The site is a mostly helical, strongly acidic surface, with hydrophobic residues and a few arginines among its carboxylates. A binder has to cover the nonpolar parts while offering the charged groups something in place of the water they lose. The target is a muconolactone Delta-isomerase family protein from an unclassified Salinisphaera, and the binder is an antibody Fv. All structures and binding changes here are computed, not measured.

Target sequence: MDVFFRVQLTKPESMSLAEFFEVWISETEAVMGARDAGVIKWVYKVAGQYEVLGVIAVDSAEHLDELIHQLPVWRDSAGHTVVDMEWLPLTDYAAWSTQMKAHNAG

Starting Fv: VH: QVQLQQSGAELARPGASVKLSCKASGYRADLSLIQWLKQRPGQGLEWIGAIRLISGFTKFTQKFKDKATLTADKSSTTAYMQLSSLASEDSAVYYCARWINFPTAEMYWGQGTTLTVSS VL: QAVVTQESALTTSPGETVTLTCRSSTGAITTDDFVNWVQEKPDHLFTGLIGGTSKRVPGVPARFSGSLIGDKAALIITGAQTEDEAIYFCALYINKLYVFGGGTKLTVL

Co-folded model of the target and the binder:
Amino acid sequence: MDVFFRVQLTKPESMSLAEFFEVWISETEAVMGARDAGVIKWVYKVAGQYEVLGVIAVDSAEHLDELIHQLPVWRDSAGHTVVDMEWLPLTDYAAWSTQMKAHNAG
Amino acid sequence: QVQLQQSGAELARPGASVKLSCKASGYRADLSLIQWLKQRPGQGLEWIGAIRLISGFTKFTQKFKDKATLTADKSSTTAYMQLSSLASEDSAVYYCARWINFPTAEMYWGQGTTLTVSS
Amino acid sequence: QAVVTQESALTTSPGETVTLTCRSSTGAITTDDFVNWVQEKPDHLFTGLIGGTSKRVPGVPARFSGSLIGDKAALIITGAQTEDEAIYFCALYINKLYVFGGGTKLTVL
Repeated sequence: MDVFFRVQLTKPESMSLAEFFEVWISETEAVMGARDAGVIKWVYKVAGQYEVLGVIAVDSAEHLDELIHQLPVWRDSAGHTVVDMEWLPLTDYAAWSTQMKAHNAG
Repeated sequence: QVQLQQSGAELARPGASVKLSCKASGYRADLSLIQWLKQRPGQGLEWIGAIRLISGFTKFTQKFKDKATLTADKSSTTAYMQLSSLASEDSAVYYCARWINFPTAEMYWGQGTTLTVSS
Repeated sequence: QAVVTQESALTTSPGETVTLTCRSSTGAITTDDFVNWVQEKPDHLFTGLIGGTSKRVPGVPARFSGSLIGDKAALIITGAQTEDEAIYFCALYINKLYVFGGGTKLTVL
């Protein structure tokens, strides 16, 4: 299933800016690797914000949790760099159109 | 796809300094976080520290903080490790490595550089 | 400073299952320690086997697996082969630094 994600980051008081960015640089390596492998369909950083948006393809909620736990922003900061997250399961828009057409036909 | 090529064997006297190199090549080599390791004869591996090639960011195990200096040339994607105030216990094989654990585990190793410190 | 401890040597026979262990002085090993297993063969040939406790590196034979057993991390070789004779290191990722064990010399007779 495809899942939209929005992740907001902040620098913890215990980290220097350089340490925070090193965690995020490691994160970008992992995320770009996942995009190149087709696990992440697209990903963008919001201009002017410490915020990342994307879509990840996973087999289950458990699979999603496994992948998240292994990411540098969790591994290297125990999740302290993440201040907010949104996860929205997605369905195909054409499939929704088909469902609506079937509803009205019957 | 990533390859790491290390500099050749070194012979040094006690008290001297030596500079070892590790050239990364392959896909996005400039983004590498290069790990450095030490292996003394008949002993295990010790992790020394790491350097991010593109930024020069470094981290070290406390034991090596005053022994090793890590630098990088991002245009040539080459990491350097300088070892100072050499002593007999610095005689070892030194490795560079690049490890990636997401989405799959990938581990790349250099061939090693032998350093001999003798009087 | 964390100390990582491995068996110094183990002996097995072809076809046998052997388990190598890795212990941390800081307490029970968990998935948060991101255990890596590395094989060293003659002429300083290092090969990564397992990353993140249980993820097999692509191209590594399926007989190699990683897990947690009690307070320890384990590398399990199911059906050992003569070419598996090597030194095996575990490494833990603790406070953003890697800590290696002393290595286990595996002999296959």

Numbering is sequential along each chain. Binder residues are marked VH or VL, and unmarked residues belong to the target. Each trial makes one substitution in the best design so far, called the reference, which at first is the starting Fv.

## Trial 1: VL F34L

Think of VL F34L as a predicted downgrade to binding. In the reference, this CDR-L1 phenylalanine rests against the target's R75. With leucine, the complex cannot be modelled confidently, so the new contacts are unknown. Leucine is still hydrophobic, but a flat ring may be a better surface for an arginine to lie along.

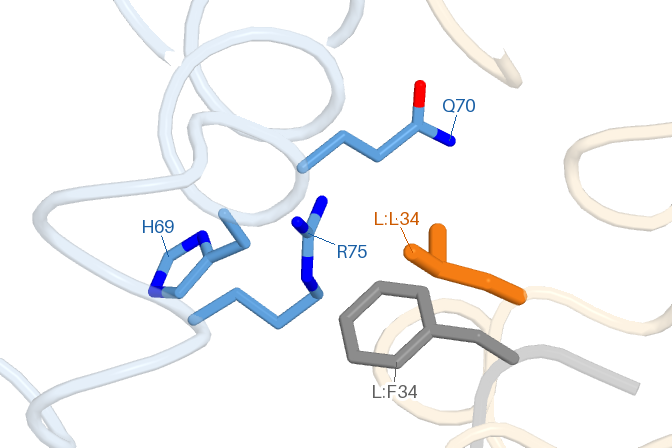
VL F34L near H69, Q70 and R75, with the old side chain gray, the new one orange and target residues blue. In every panel, a dashed line is a polar contact in that particular model; the text counts only contacts that most of the models share.

## Trial 2: VH F57L

As for VH F57L, the binder ends up with worse predicted binding. The CDR-H2 phenylalanine spans A18, E19 and E22, about a turn of target helix, while the leucine variant finds no reliable placement. Glutamates have nonpolar stems beneath their charged tips, and the broad ring plausibly covers these better.

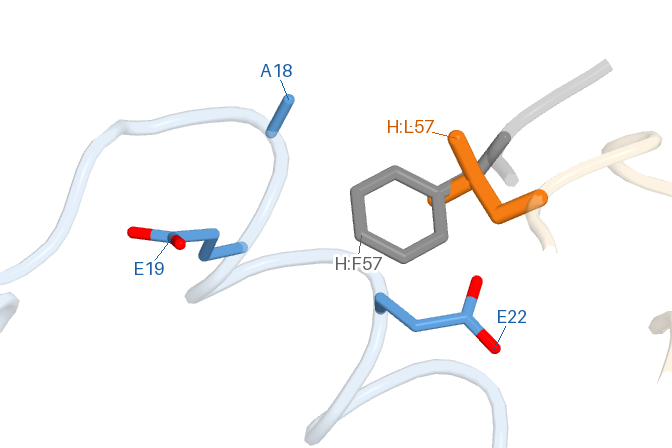
VH F57L with target residues A18, E19 and E22.

## Trial 3: VH S32H

Following VH S32H, the Fv is expected to bind less tightly. The serine in CDR-H1 only grazes E29, and the histidine variant's binding mode is uncertain. E29 already forms salt bridges with VH R52 and VH R98, so a bulky imidazole could be crowding an occupied spot.

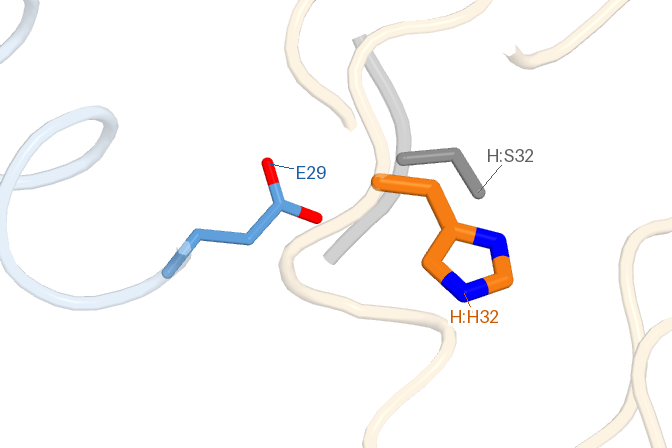
VH S32H beside the target's E29.

## Trial 4: VH P103V

Computed against the reference, VH P103V comes out negative for binding. The CDR-H3 proline sits against A34, whereas valine yields no trustworthy model of the interface. The two are similar in size, so the loss may come from the backbone: proline restricts the loop and could help position neighbouring VH F102.

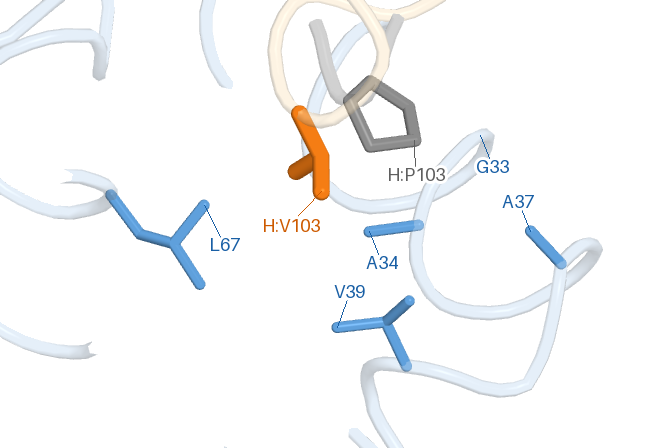
VH P103V among target residues G33, A34, A37, V39 and L67.

## Trial 5: VL Y93A

In VL Y93A versus the reference, the predicted advantage goes to the reference. This CDR-L3 tyrosine lies against R75 and D76 and hydrogen-bonds to D76. Alanine removes both ring and hydroxyl, and the variant has no well-defined pose. This trial alone cannot say which part matters.

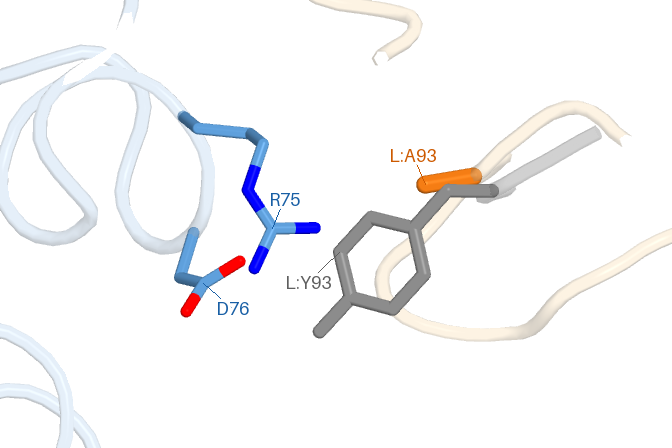
VL Y93A with the target's R75 and D76.

## Trial 6: VL Y93F

Note that VL Y93F is expected to weaken the complex. Phenylalanine keeps the ring that meets R75 and D76 and drops only the hydroxyl, yet the Fv can no longer be placed with confidence. That suggests the hydrogen bond to D76 matters in its own right, which fits a phenol being a good donor to a carboxylate.

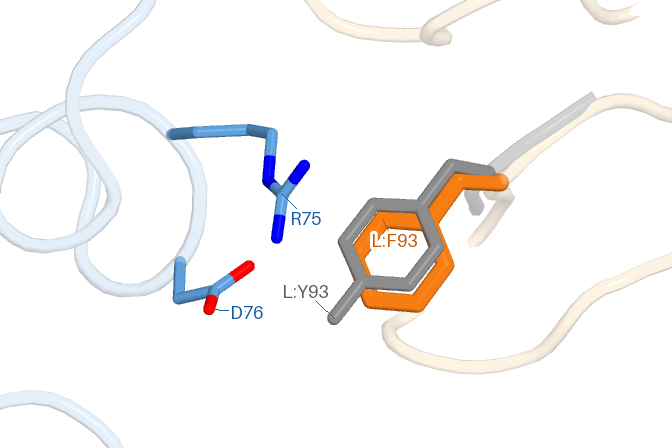
VL Y93F, laid onto the earlier design's pose, beside target residues R75 and D76.

## Trial 7: VH F102L

Think of VH F102L as a step down in modelled binding. This CDR-H3 phenylalanine contacts A30, A34, L67 and L71, a hydrophobic patch formed by separate stretches of the target chain. No dependable structure emerges with leucine, which may be too short to bridge the patch.

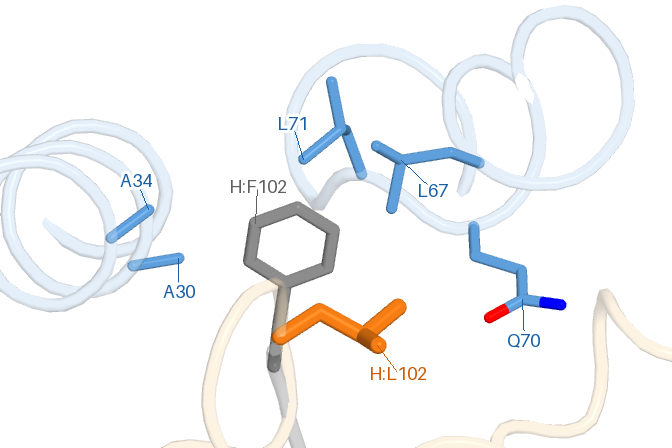
VH F102L among target residues A30, A34, L67, Q70 and L71.

## Trial 8: VH F57I

As for VH F57I, the Fv ends up binding worse in the prediction. The ring over A18, E19 and E22 gives way to a beta-branched chain, and the interface becomes uncertain. With leucine and isoleucine both falling short, hydrophobicity alone seems insufficient here. The starting Fv is still the reference.

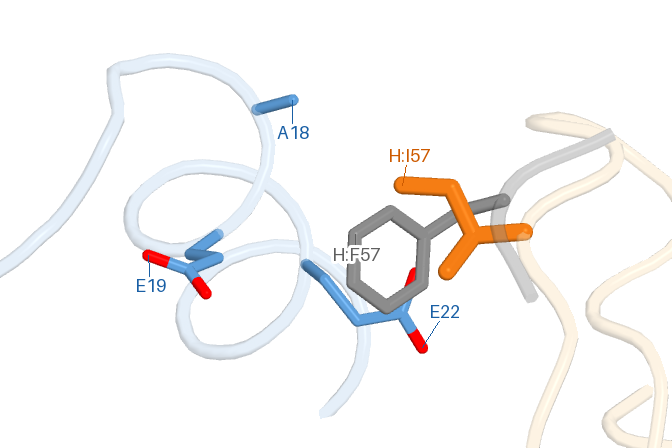
VH F57I with the target's A18, E19 and E22.

## Trial 9: VH S32A

Following VH S32A, the binder is predicted to hold the target far more tightly. Alanine only brushes E29, as serine does, so its own contacts do not explain the gain. The difference appears nearby in CDR-H1, where VH Y27 gains hydrogen bonds to the backbone of M32 and G33 and settles against G33.

Removing the hydroxyl may let the loop seat better on the helix. Together with the histidine result, this points to a preference for a small nonpolar side chain. VH S32A is carried forward in the new reference.

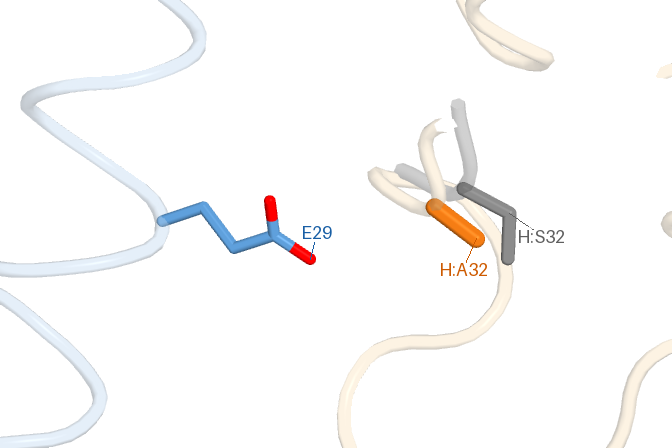
VH S32A beside target residue E29.

## Trial 10: VL F34N

Computed against the new reference, VL F34N is negative for binding. The phenylalanine now covers H69, Q70 and R75, but asparagine reaches only R75. Hydrogen bonds from VL D32 to H69 and from VL Y98 to R75 disappear, although VL K55 gains one to Q70. Since both a nonpolar and a polar replacement lose, the ring's breadth is probably what counts.

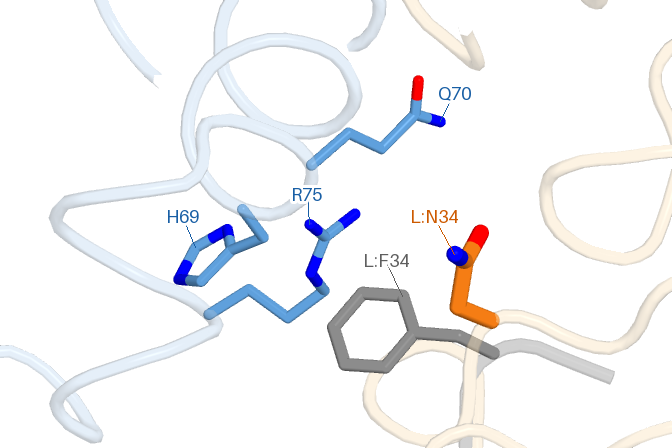
VL F34N with target residues H69, Q70 and R75.

## Trial 11: VL Y93R

Between VL Y93R and the reference, predicted binding favors the reference by a wide margin. Tyrosine contacts R75 and D76 and hydrogen-bonds to the latter, while the arginine variant has no credible docked position. Arginine could in principle pair with D76, but it would also bring positive charge close to R75. A neutral aromatic donor appears better suited to these opposite charges.

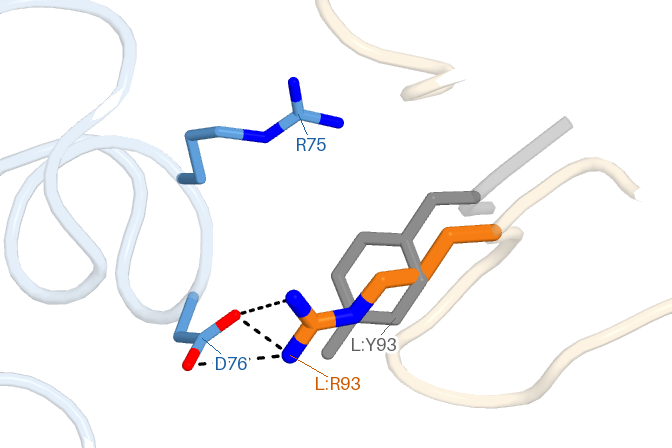
VL Y93R beside the target's R75 and D76.

## Trial 12: VH R28Y

Note that VH R28Y is expected to strengthen the complex. The CDR-H1 arginine touches M32 but sits close to the like charge of R35. Tyrosine keeps the M32 contact, adds packing against D36 and hydrogen-bonds to both R35 and D36. The likely benefit is trading repulsion for a hydroxyl that can both donate and accept.

The surroundings adjust too. VH L31 and VH I100 now contact E29, while VH Y27 gives up its contacts with D36 and its hydrogen bond to the M32 backbone. VH R28Y joins VH S32A in the reference.

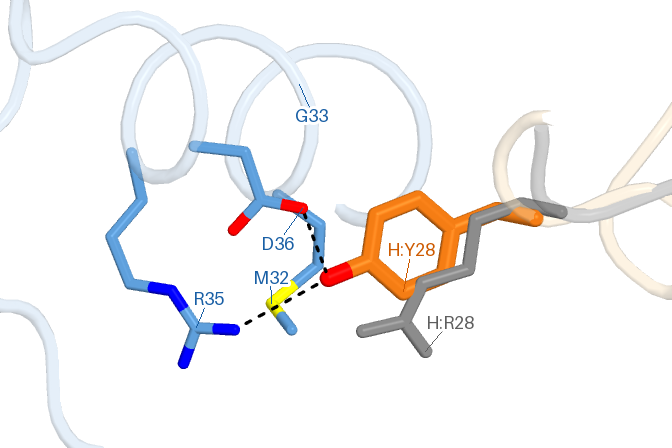
VH R28Y with target residues M32, G33, R35 and D36.

## Trial 13: VH F57A

Think of VH F57A as a loss in predicted binding. Alanine still meets E22 but no longer reaches A18 or E19, and a new hydrogen bond from VH S55 to E22 does not make up the difference. Like the leucine and isoleucine results, this suggests the position needs a ring wide enough to span the helical turn.

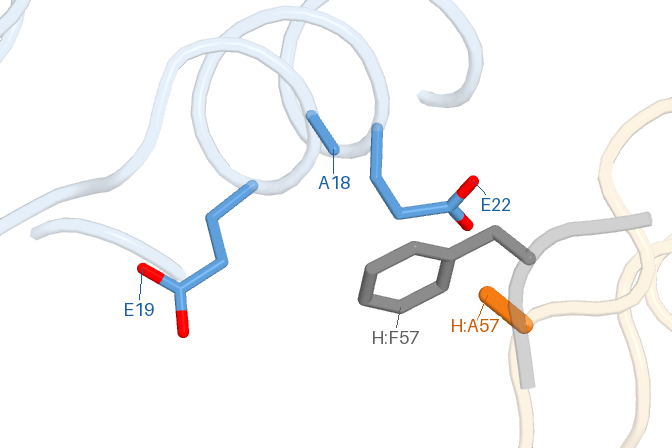
VH F57A beside target residues A18, E19 and E22.

## Trial 14: VH R52Y

As for VH R52Y, computed binding ends up far worse. This CDR-H2 arginine lies along E22, I25 and S26, forms salt bridges with E22 and E29, and hydrogen-bonds to S26. With tyrosine, no convincing complex emerges. A neutral ring cannot replace salt bridges, so lost charge pairing is a likely cause, though the different shape may contribute.

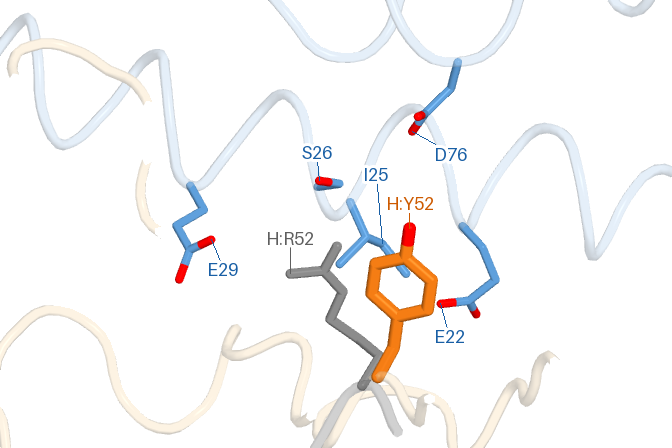
VH R52Y with the target's E22, I25, S26, E29 and D76.

## Trial 15: VH N101Q

Following VH N101Q, the Fv is expected to bind about as tightly as the reference. Either amide at this CDR-H3 position only skims Q70 and R75, so the extra methylene seems to add little. VH I100 loses its contact with E29 at no evident net cost. The reference keeps asparagine.

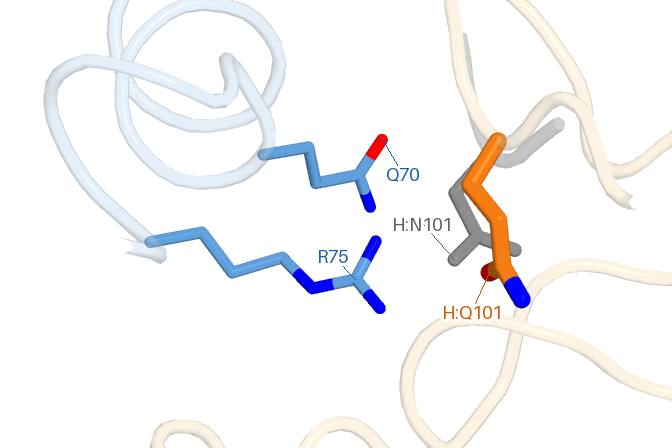
VH N101Q near target residues Q70 and R75.

## Trial 16: VL T31P

Computed against the reference, VL T31P is essentially flat for binding. Threonine and proline both make only glancing contact with H69. This part of CDR-L1 appears peripheral enough to tolerate losing a hydroxyl and gaining a backbone constraint. The substitution is not carried forward.

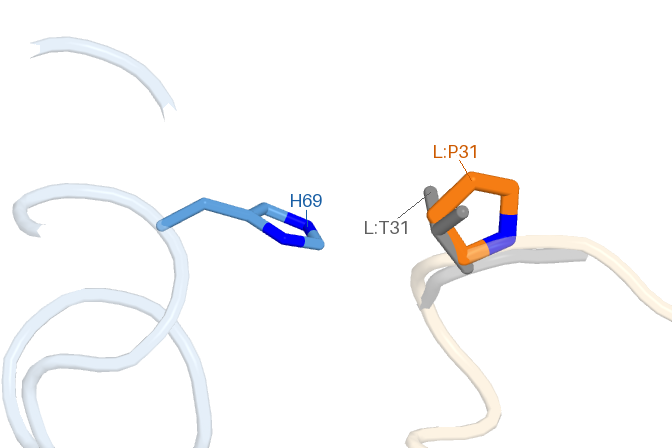
VL T31P near the target's H69.

## Trial 17: VH Y28G

In VH Y28G versus the reference, the reference has a large predicted advantage. Tyrosine engages M32, R35 and D36, whereas glycine makes no lasting target contact. VH Y27 recovers its interactions with D36 and the M32 backbone, but VH L31 and VH I100 lose E29, and VH F57 loses A18. Beyond the missing side chain, glycine's flexibility may unsettle how the Fv sits.

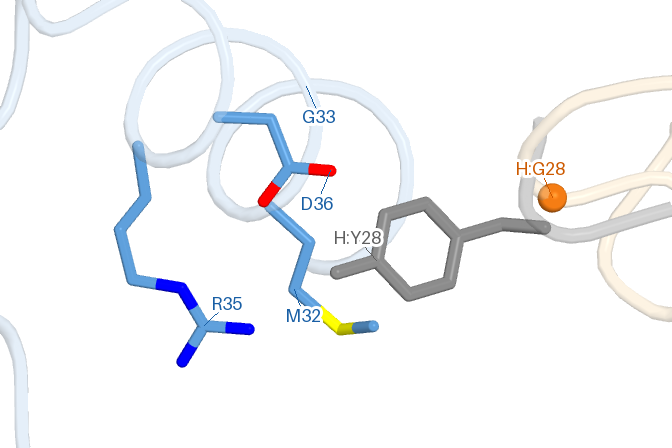
VH Y28G with the target's M32, G33, R35 and D36.

## The resulting design

The best design overall carries VH S32A and VH R28Y. It is predicted to bind far better than the starting Fv, although confidence in its modelled interface is only moderate.

Final Fv: VH: QVQLQQSGAELARPGASVKLSCKASGYYADLALIQWLKQRPGQGLEWIGAIRLISGFTKFTQKFKDKATLTADKSSTTAYMQLSSLASEDSAVYYCARWINFPTAEMYWGQGTTLTVSS VL: QAVVTQESALTTSPGETVTLTCRSSTGAITTDDFVNWVQEKPDHLFTGLIGGTSKRVPGVPARFSGSLIGDKAALIITGAQTEDEAIYFCALYINKLYVFGGGTKLTVL

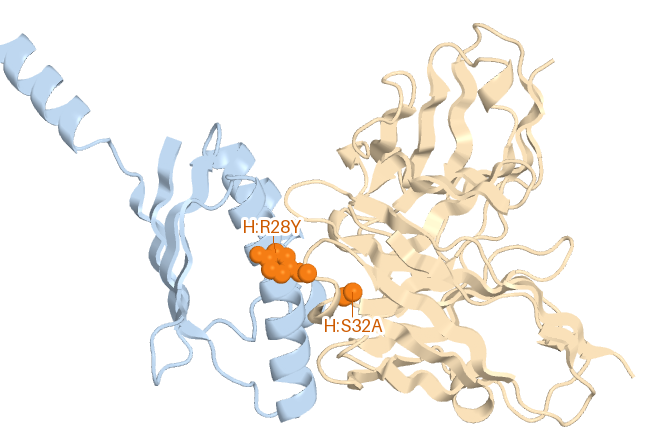
The whole final complex, with the target pale blue, the binder pale orange and the side chains that differ from the start as orange spheres.

## What this target wants

The predictions favor positive charge facing the target's glutamates, notably VH R52 between E22 and E29. VH R98 also pairs with E29, though no trial tests it. Where a target arginine sits beside an aspartate, they favor tyrosine: VH Y28 at R35 and D36, and VL Y93 at R75 and D76. Arginine does worse at both positions, and at VL 93 even removing the hydroxyl is costly.

For packing, the models prefer phenylalanine at VH 57 over A18, E19 and E22, at VH 102 on the hydrophobic patch, and at VL 34 against H69, Q70 and R75. They also prefer a small alanine at VH 32 and proline at VH 103, possibly for loop shape. The marginal positions VH 101 and VL 31 tolerate the substitutions tried without benefiting.

The predictions argue against shrinking the interface aromatics, even to leucine, and against adding bulk at VH 32, putting glycine at VH 28 or giving up the arginine at VH 52.